User: The target is a NifU family protein from a Candidatus Bathyarchaeota archaeon.

Target sequence: MYERVRRVLDEKVTPLLRAEGGFIKLIDVSEDGRVLVEMGGACAGCPFKQLTIKGFVERLVKQEVPEVREVQVLA

Starting nanobody binder, numbered sequentially: DVQLVESGGGLVQAGGSLRVSCAASGRTLSLIAVGWFRQAPGKEREFVAAIEWIFGDTYYADSVKGRFTISRDSAKNTVYLQMNSLKPEDTAVYYCAAVTAFSGEPYYREDLYNYWGQGTQVTVSS

Structure prediction before any mutation:
């Protein structure tokens, strides 16, 4: 599960975030389908933008890796 | 950078149909959404329609809902606007535009769009 989630983030999310000076880092994937990520750069300083990116990432990861239940952003 | 080229504009009679296209090139992996705006002579540019690039969700201005359909062909990096039941008030230059940065703002906001095409003229005669 971890490698499948990492691949989705690297291939589909990272290019979008790099265009605006941000990054996303996979921290952990639990056996029960919880994914923990860290967001940084220009993305980190705007709570509204961070929620939008979290929603996009969660929708995409669940679509590509159905075993994922939720994506959480490290505080 | 993303480059956008519109095509397919022209002259059409009221009640007719026309399809305009927007070809995207360059850093197309950065696309979040593509939208259409239009500007009639002496008026401010206004939102027409948008489509989310990855998820395909669509958004329409009230004035065109039910008459216009936005779609995409991701294999060709092309967005289409099918315009049916055209009216003289649809006469405008139609611009394609791209969103490449996350913001959480609604797609009808013009300031969300980072890249713009040069436009294609659509003229609807009575």
């Amino acid at each position: 599960m971890y490698e499948r989630v990492r691949r989705v983030l690297d291939e589909k999310v990272t290019p979008l975030l790099r265009a605006e000076g941000g990054f996303i880092k996979l921290i952990d994937v639990s056996e029960d389908g919880r994914v923990l990520v860290e967001m940084g750069g220009a993305c980190a300083g705007c709570p509204f933008k961070q929620l939008t990116i979290k929603g996009f990432v969660e929708r995409l990861v669940k679509q590509e890796v159905p075993e994922v239940r939720e994506v959480q952003v490290l505080a | 950078d993303v480059q956008l080229v519109e095509s397919g504009g022209g002259l059409v009679q009221a009640g007719g149909s026309l399809r305009v296209s927007c070809a995207a090139s360059g850093r197309t992996l950065s696309l979040i959404a593509v939208g259409w705006f239009r500007q009639a002579p002496g008026k401010e540019r206004e939102f027409v329609a948008a489509i989310e690039w990855i998820f395909g969700d669509t958004y329409y201005a009230d004035s065109v809902k039910g008459r216009f359909t936005i779609s995409r062909d991701s294999a060709k990096n092309t967005v289409y606007l099918q315009m049916n039941s055209l009216k003289p008030e649809d006469t405008a230059v139609y611009y394609c535009a791209a969103v490449t940065a996350f913001s959480g703002e609604p797609y009808y906001r013009e300031d969300l769009y980072n890249y713009w095409g040069q436009g294609t003229q659509v003229t609807v005669s009575s």

Advisor: Every structure and binding outcome here comes from computation, not experiment.

User: True or false: alanine in place of the binder's Gly104 would boost predicted affinity.

Advisor: True, predicted affinity rises sharply. In CDR3, glycine only grazes the target's Thr52, while alanine also brushes Phe48. The binder's Phe102 stops packing against target Glu20. Such small changes hardly explain the gain, though alanine may also stiffen the loop. This becomes the working design.

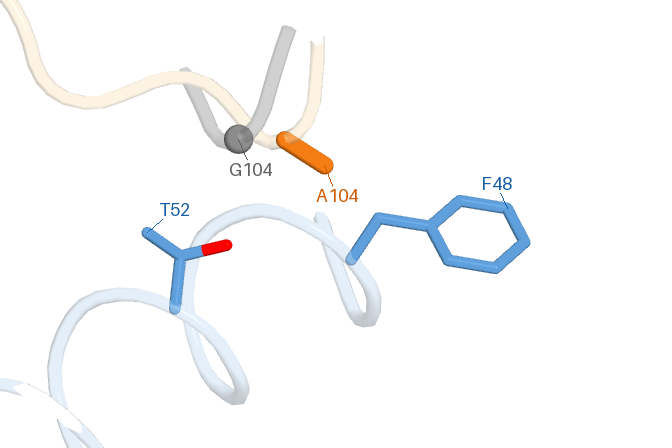
Alanine in place of Gly104 near Phe48 and Thr52, with the old side chain gray, the new one orange and target residues blue. Here and below, any dashes link polar atoms that lie close in one sampled model; the text goes by what most predictions agree on, which may be fewer bonds.

User: With serine in place of Ala101 and isoleucine in place of Leu112, is the binder tighter or looser?

Advisor: Neither; predicted affinity roughly matches the working design, which stays. Serine skims the target's Glu20 as alanine does, and neither residue at 112 holds a lasting contact. The binder's Phe102 gains packing against target Thr52, without evident benefit.

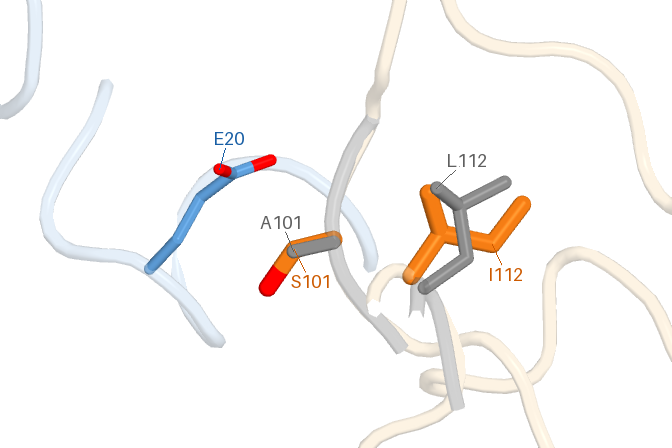
Serine in place of Ala101 and isoleucine in place of Leu112, with target Glu20.

User: Does asparagine in place of Phe55, with serine in place of Thr100, improve affinity?

Advisor: No, predicted affinity drops steeply, and both are discarded. Phe55, in CDR2, lies against the target's Phe56, Arg59 and Leu60, whereas Thr100 only grazes target Ala19. The variant cannot be placed reliably. Losing the aromatic ring is the likelier cause, though the mutations are not separated.

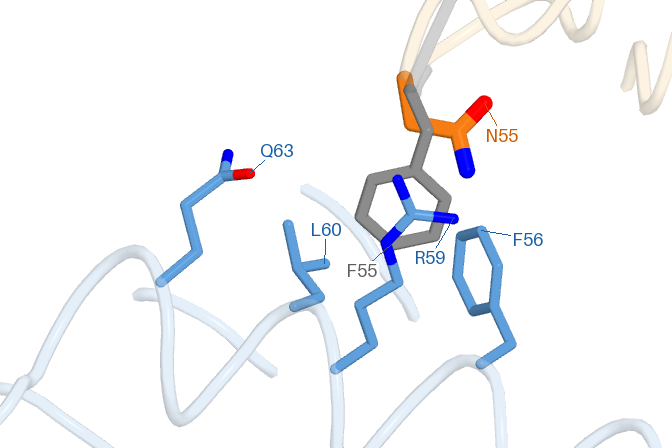
Asparagine in place of Phe55, overlaid on the earlier pose beside target Phe56, Arg59 and Leu60.

User: Is arginine in place of Ser30, with glutamine in place of Ile54, harmful or helpful?

Advisor: Helpful, by prediction, and both join the working design. In CDR1, serine skims the target's Pro15, Leu16 and Ala19, while arginine rests firmly against Ala19. Glutamine keeps isoleucine's contact with target Phe56 and adds Leu60.

Elsewhere, the binder's Phe102 gains packing against target Lys49, and Ala104 against target Phe48, while the binder's Glu52 loses its salt bridge to target Arg59. Broader packing may outweigh that loss, but neither mutation can take sole credit.

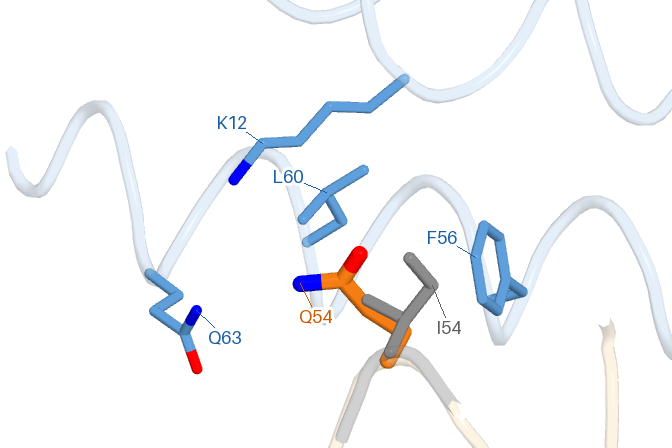
Glutamine in place of Ile54, among target Lys12, Phe56, Leu60 and Gln63.

User: Does tryptophan in place of Leu29, with arginine in place of Ala101, strengthen, weaken or preserve binding?

Advisor: Weakens it greatly, by this estimate, so neither is kept. Leu29 lightly touches the target's Pro15 and Leu16, and Ala101 sits against target Glu20. Both replacements are much bulkier and either might crowd the interface, but no dependable pose emerges to check.

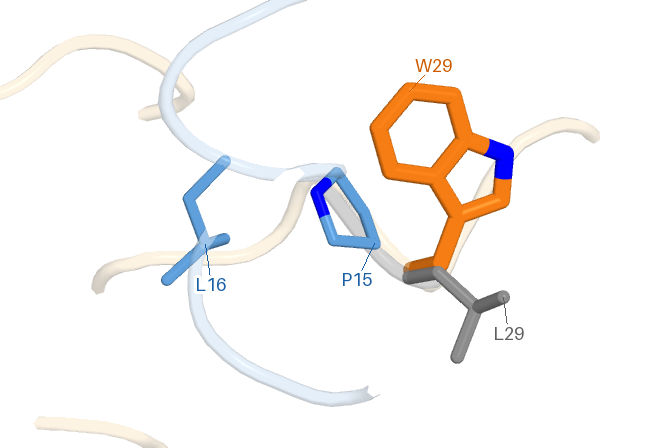
Tryptophan in place of Leu29, overlaid on the earlier pose near target Pro15 and Leu16.

User: Rate proline in place of Phe55 with leucine in place of Ala101: helps, hurts or neutral?

Advisor: Hurts badly in the prediction, and the pair is dropped. Proline removes the ring covering the target's Phe56, Arg59 and Leu60 and restricts the backbone, while leucine brings greasy bulk beside target Glu20. With the pose uncertain, either could be responsible.

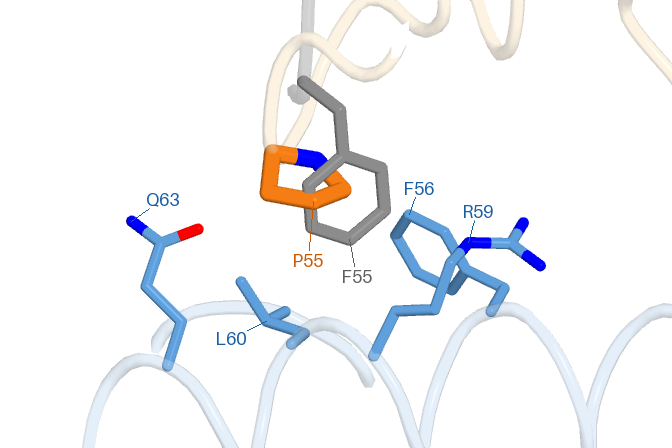
Proline in place of Phe55, with target Phe56, Arg59 and Leu60.

User: True or false: alanine in place of Leu29, with isoleucine in place of Phe55, would boost affinity.

Advisor: False; predicted affinity goes down, and the working design stands. Alanine brushes the target's Leu16 but no longer Pro15. Isoleucine keeps phenylalanine's partners, target Phe56, Arg59 and Leu60, which may be why this loss is milder than those with asparagine or proline.

The binder's Glu52 regains its bridge to target Arg59, and Gln54 forms a backbone hydrogen bond with target Gln63, but the binder's Phe102 loses target Lys49.

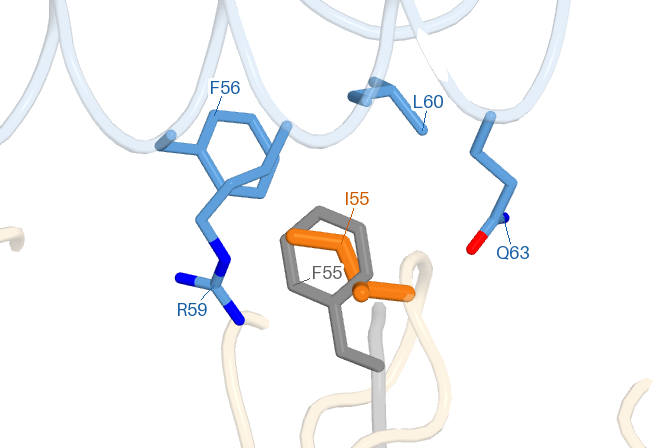
Isoleucine in place of Phe55, with target Phe56, Arg59, Leu60 and Gln63.

User: Is a variant with phenylalanine in place of Leu29 and leucine in place of Arg30 tighter or looser?

Advisor: Neither; computed affinity is about level, so neither is adopted. Phenylalanine settles more firmly against the target's Pro15, while leucine trades arginine's packing against target Ala19 for glancing contacts with Pro15, Leu16 and Ala19. These effects may cancel. The binder's Glu52 again bridges to target Arg59.

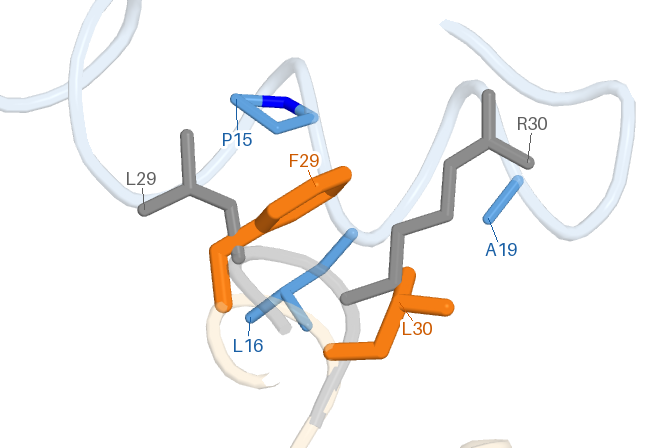
Phenylalanine in place of Leu29 and leucine in place of Arg30, by target Pro15, Leu16 and Ala19.

User: Does tyrosine in place of Arg30 improve affinity?

Advisor: No, predicted affinity falls a long way, and arginine stays. Tyrosine keeps the contact with the target's Ala19 and adds Pro15, so the contacts don't explain the loss. Perhaps a broad, rigid ring fits poorly against this helix.

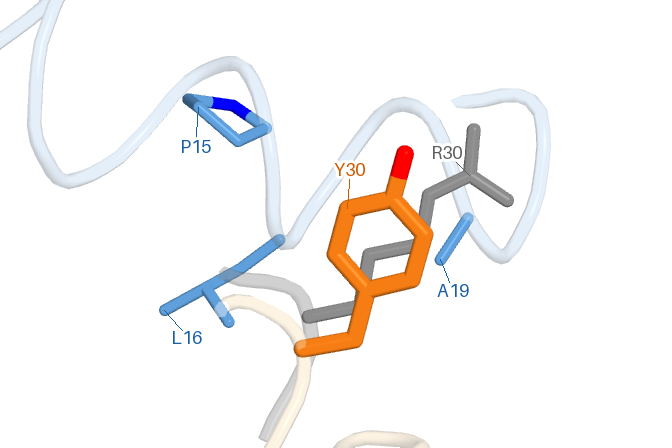
Tyrosine in place of Arg30, beside target Pro15, Leu16 and Ala19.

User: Is methionine in place of Val34 harmful or helpful?

Advisor: Neither, by prediction, and valine is retained. Neither side chain at this CDR1 position engages the target consistently, which probably accounts for the indifference.

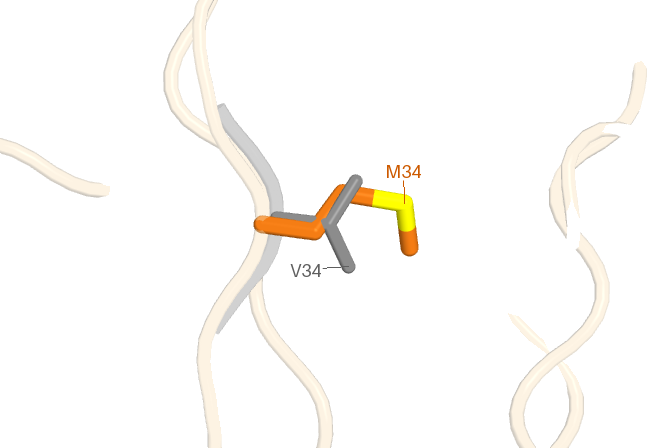
Methionine in place of Val34, with no target residue close enough to draw.

User: What is your best estimate for isoleucine in place of Arg30?

Advisor: It roughly preserves predicted binding, leaving the working design unchanged. Isoleucine leans against the target's Ala19 as arginine does, and the binder's Glu52 recovers its bridge to target Arg59. Positive charge therefore seems dispensable at position 30.

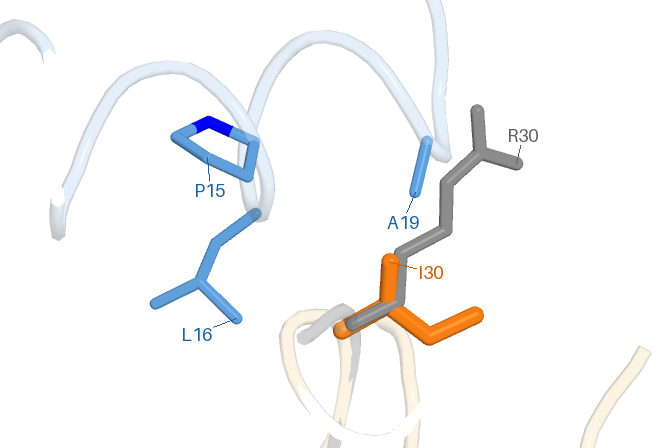
Isoleucine in place of Arg30, beside target Pro15, Leu16 and Ala19.

User: Rate leucine in place of Gln54: helps, hurts or neutral?

Advisor: Hurts severely, as modelled, so glutamine stays. Both residues contact the target's Phe56 and Leu60. The binder's Leu29 gains packing against target Pro15 and its Glu52 bridges to target Arg59, but its Ala104 loses packing against target Phe48. Glutamine's slim, polar side chain may let the binder seat better, with target Lys12 and Gln63 nearby.

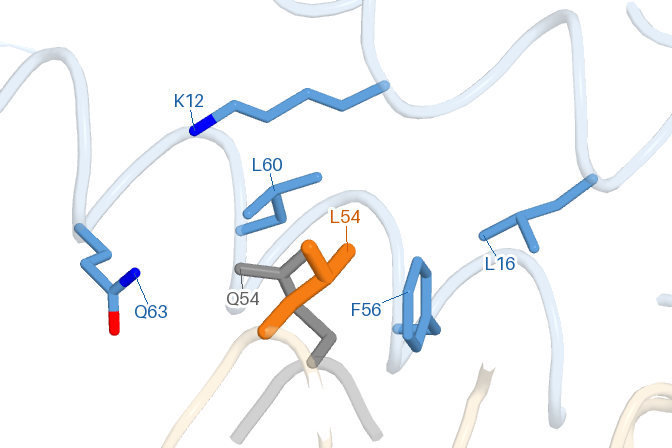
Leucine in place of Gln54, among target Lys12, Phe56, Leu60 and Gln63.

User: True or false: methionine in place of Phe102 would boost affinity.

Advisor: False; computed affinity plunges, and the mutation is rejected. This CDR3 phenylalanine nestles among the target's Leu16, Leu17, Lys49, Ile53 and Phe56, with a backbone hydrogen bond to Glu20. Methionine keeps that bond but packs only against Ile53 and Phe56. Although the binder's Ile32 picks up target Leu16, a thin chain apparently cannot fill this hydrophobic pocket as the ring does.

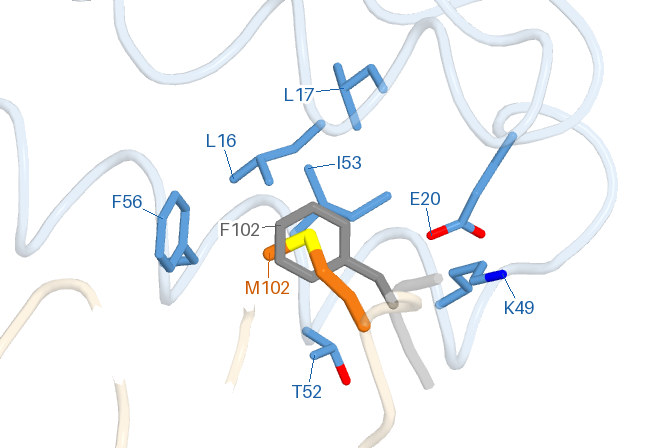
Methionine in place of Phe102, among target Leu16, Leu17, Glu20, Lys49, Ile53 and Phe56.

User: Does histidine in place of Phe102 make a tighter or looser binder?

Advisor: Much looser, by prediction, so phenylalanine remains. No trustworthy pose is found. Histidine offers a ring, but a smaller, polar one, which probably suits the target's greasy Leu16, Leu17 and Ile53 poorly.

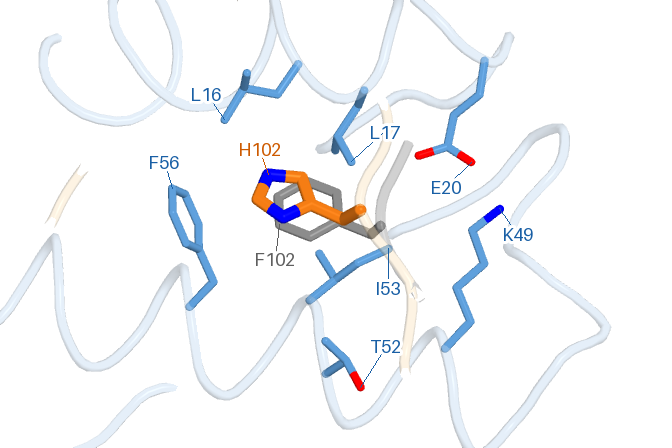
Histidine in place of Phe102, overlaid on the earlier pose among target Leu16, Leu17, Ile53 and Phe56.

User: Does serine in place of Asp57 improve affinity?

Advisor: No, expected affinity drops heavily, and aspartate is kept. This CDR2 residue forms a salt bridge with the target's Arg59, which short, uncharged serine cannot do. The variant has no reliable placement, suggesting that the charge pair helps anchor the loop.

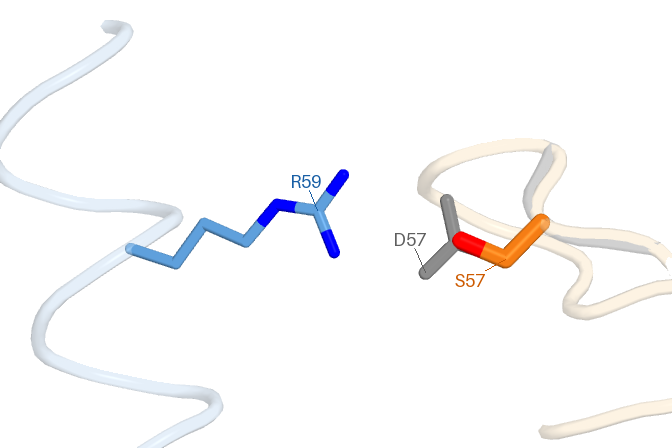
Serine in place of Asp57, overlaid on the earlier pose by target Arg59.

User: Is tyrosine in place of Gln54 harmful or helpful?

Advisor: Very harmful, by prediction, and it is set aside. Tyrosine keeps the target's Phe56 and Leu60, adds Lys12 and forms a backbone hydrogen bond with Gln63, while the binder's Glu52 bridges to target Arg59. However, in CDR3, Phe102 loses packing against target Lys49, and Ala104 against target Phe48. As with leucine, the mutation may unsettle CDR3's fit.

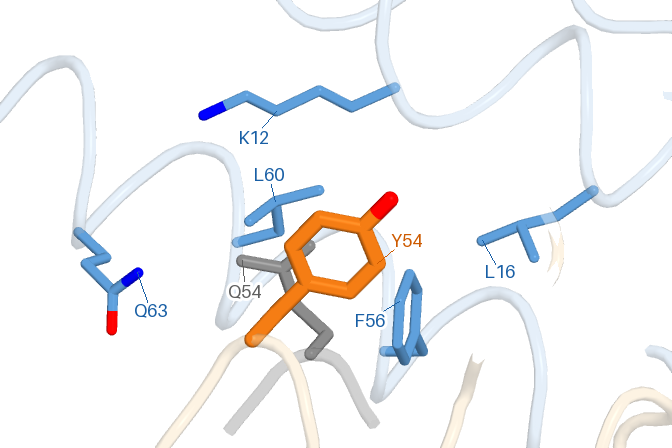
Tyrosine in place of Gln54, among target Lys12, Phe56, Leu60 and Gln63.

User: Would proline in place of Leu29, with alanine in place of Phe55, strengthen, weaken or preserve binding?

Advisor: Weaken it greatly, by this estimate; both are discarded. Alanine is too short to cover the target's Phe56, Arg59 and Leu60, and proline may distort CDR1 near target Pro15 and Leu16. The pose is unresolved, and the blame cannot be divided.

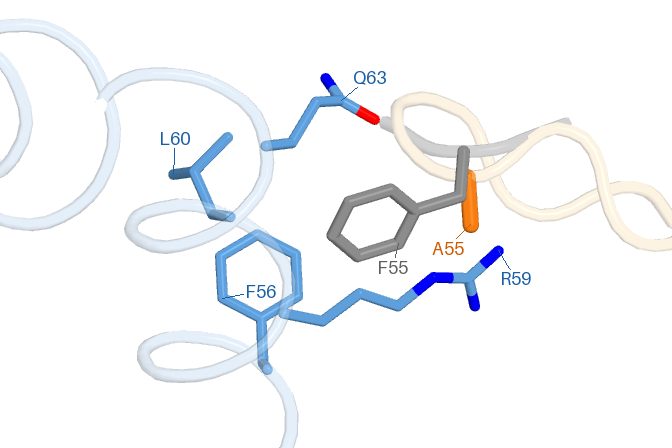
Alanine in place of Phe55, overlaid on the earlier pose beside target Phe56, Arg59 and Leu60.

User: Rate phenylalanine in place of Asp57: helps, hurts or neutral?

Advisor: Hurts greatly in the prediction, so aspartate stays. A ring could in principle stack against the target's Arg59, but no convincing pose appears. With small and large neutral residues both faring poorly, the salt bridge looks like what matters.

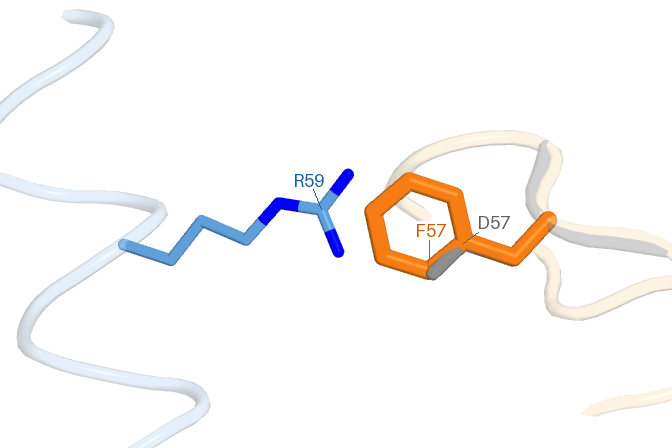
Phenylalanine in place of Asp57, overlaid on the earlier pose by target Arg59.

User: True or false: arginine in place of Ala101, with serine in place of Tyr108, would boost affinity.

Advisor: True, predicted affinity goes up, and both enter the working design. Like alanine, arginine lies against the target's Glu20. Their opposite charges may help, though no salt bridge is seen. Neither residue at 108 contacts the target steadily, but an indirect effect is possible, so the credit is unassigned. The result also hints that tryptophan at 29 was the trouble in the earlier step with Arg101.

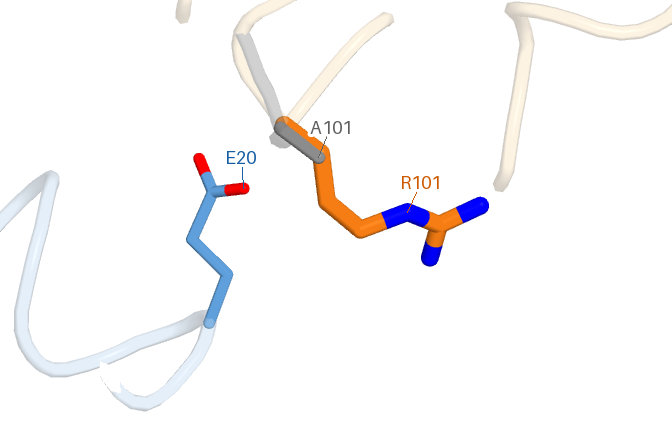
Arginine in place of Ala101, beside target Glu20.

User: Which design is best overall?

Advisor: This latest one, carrying Arg30, Gln54, Arg101, Ala104 and Ser108. It is predicted to bind far better than the starting nanobody, with moderate confidence in the interface. Its Arg30 now rests against the target's Pro15 and Leu16.

Final sequence: DVQLVESGGGLVQAGGSLRVSCAASGRTLRLIAVGWFRQAPGKEREFVAAIEWQFGDTYYADSVKGRFTISRDSAKNTVYLQMNSLKPEDTAVYYCAAVTRFSAEPYSREDLYNYWGQGTQVTVSS

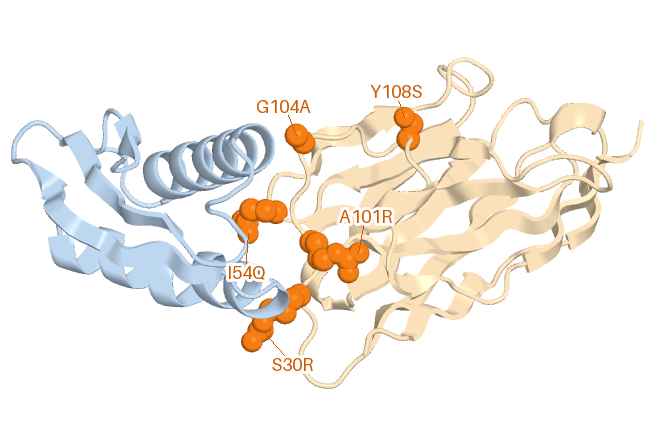
The final complex, with the target pale blue, the binder pale orange and side chains that differ from the start as orange spheres.

User: What does this target want from a binder?

Advisor: The predictions favor phenylalanine at binder position 102, filling the pocket of target Leu16, Leu17, Lys49, Ile53 and Phe56. They favor aspartate at 57 to pair with target Arg59, and phenylalanine at 55 across target Phe56, Arg59 and Leu60, although 55 only ever changes alongside another position.

Around that core, they prefer glutamine at 54, alanine at 104 against target Phe48, and arginine at 101 by target Glu20, together with serine at 108. Position 30 accepts arginine or isoleucine.

They argue against methionine or histidine at 102, losing the charge at 57, small or polar residues at 55, leucine or tyrosine at 54, and tyrosine at 30. Extra contacts alone, including the bridge from the binder's Glu52, are no sign of better predicted binding.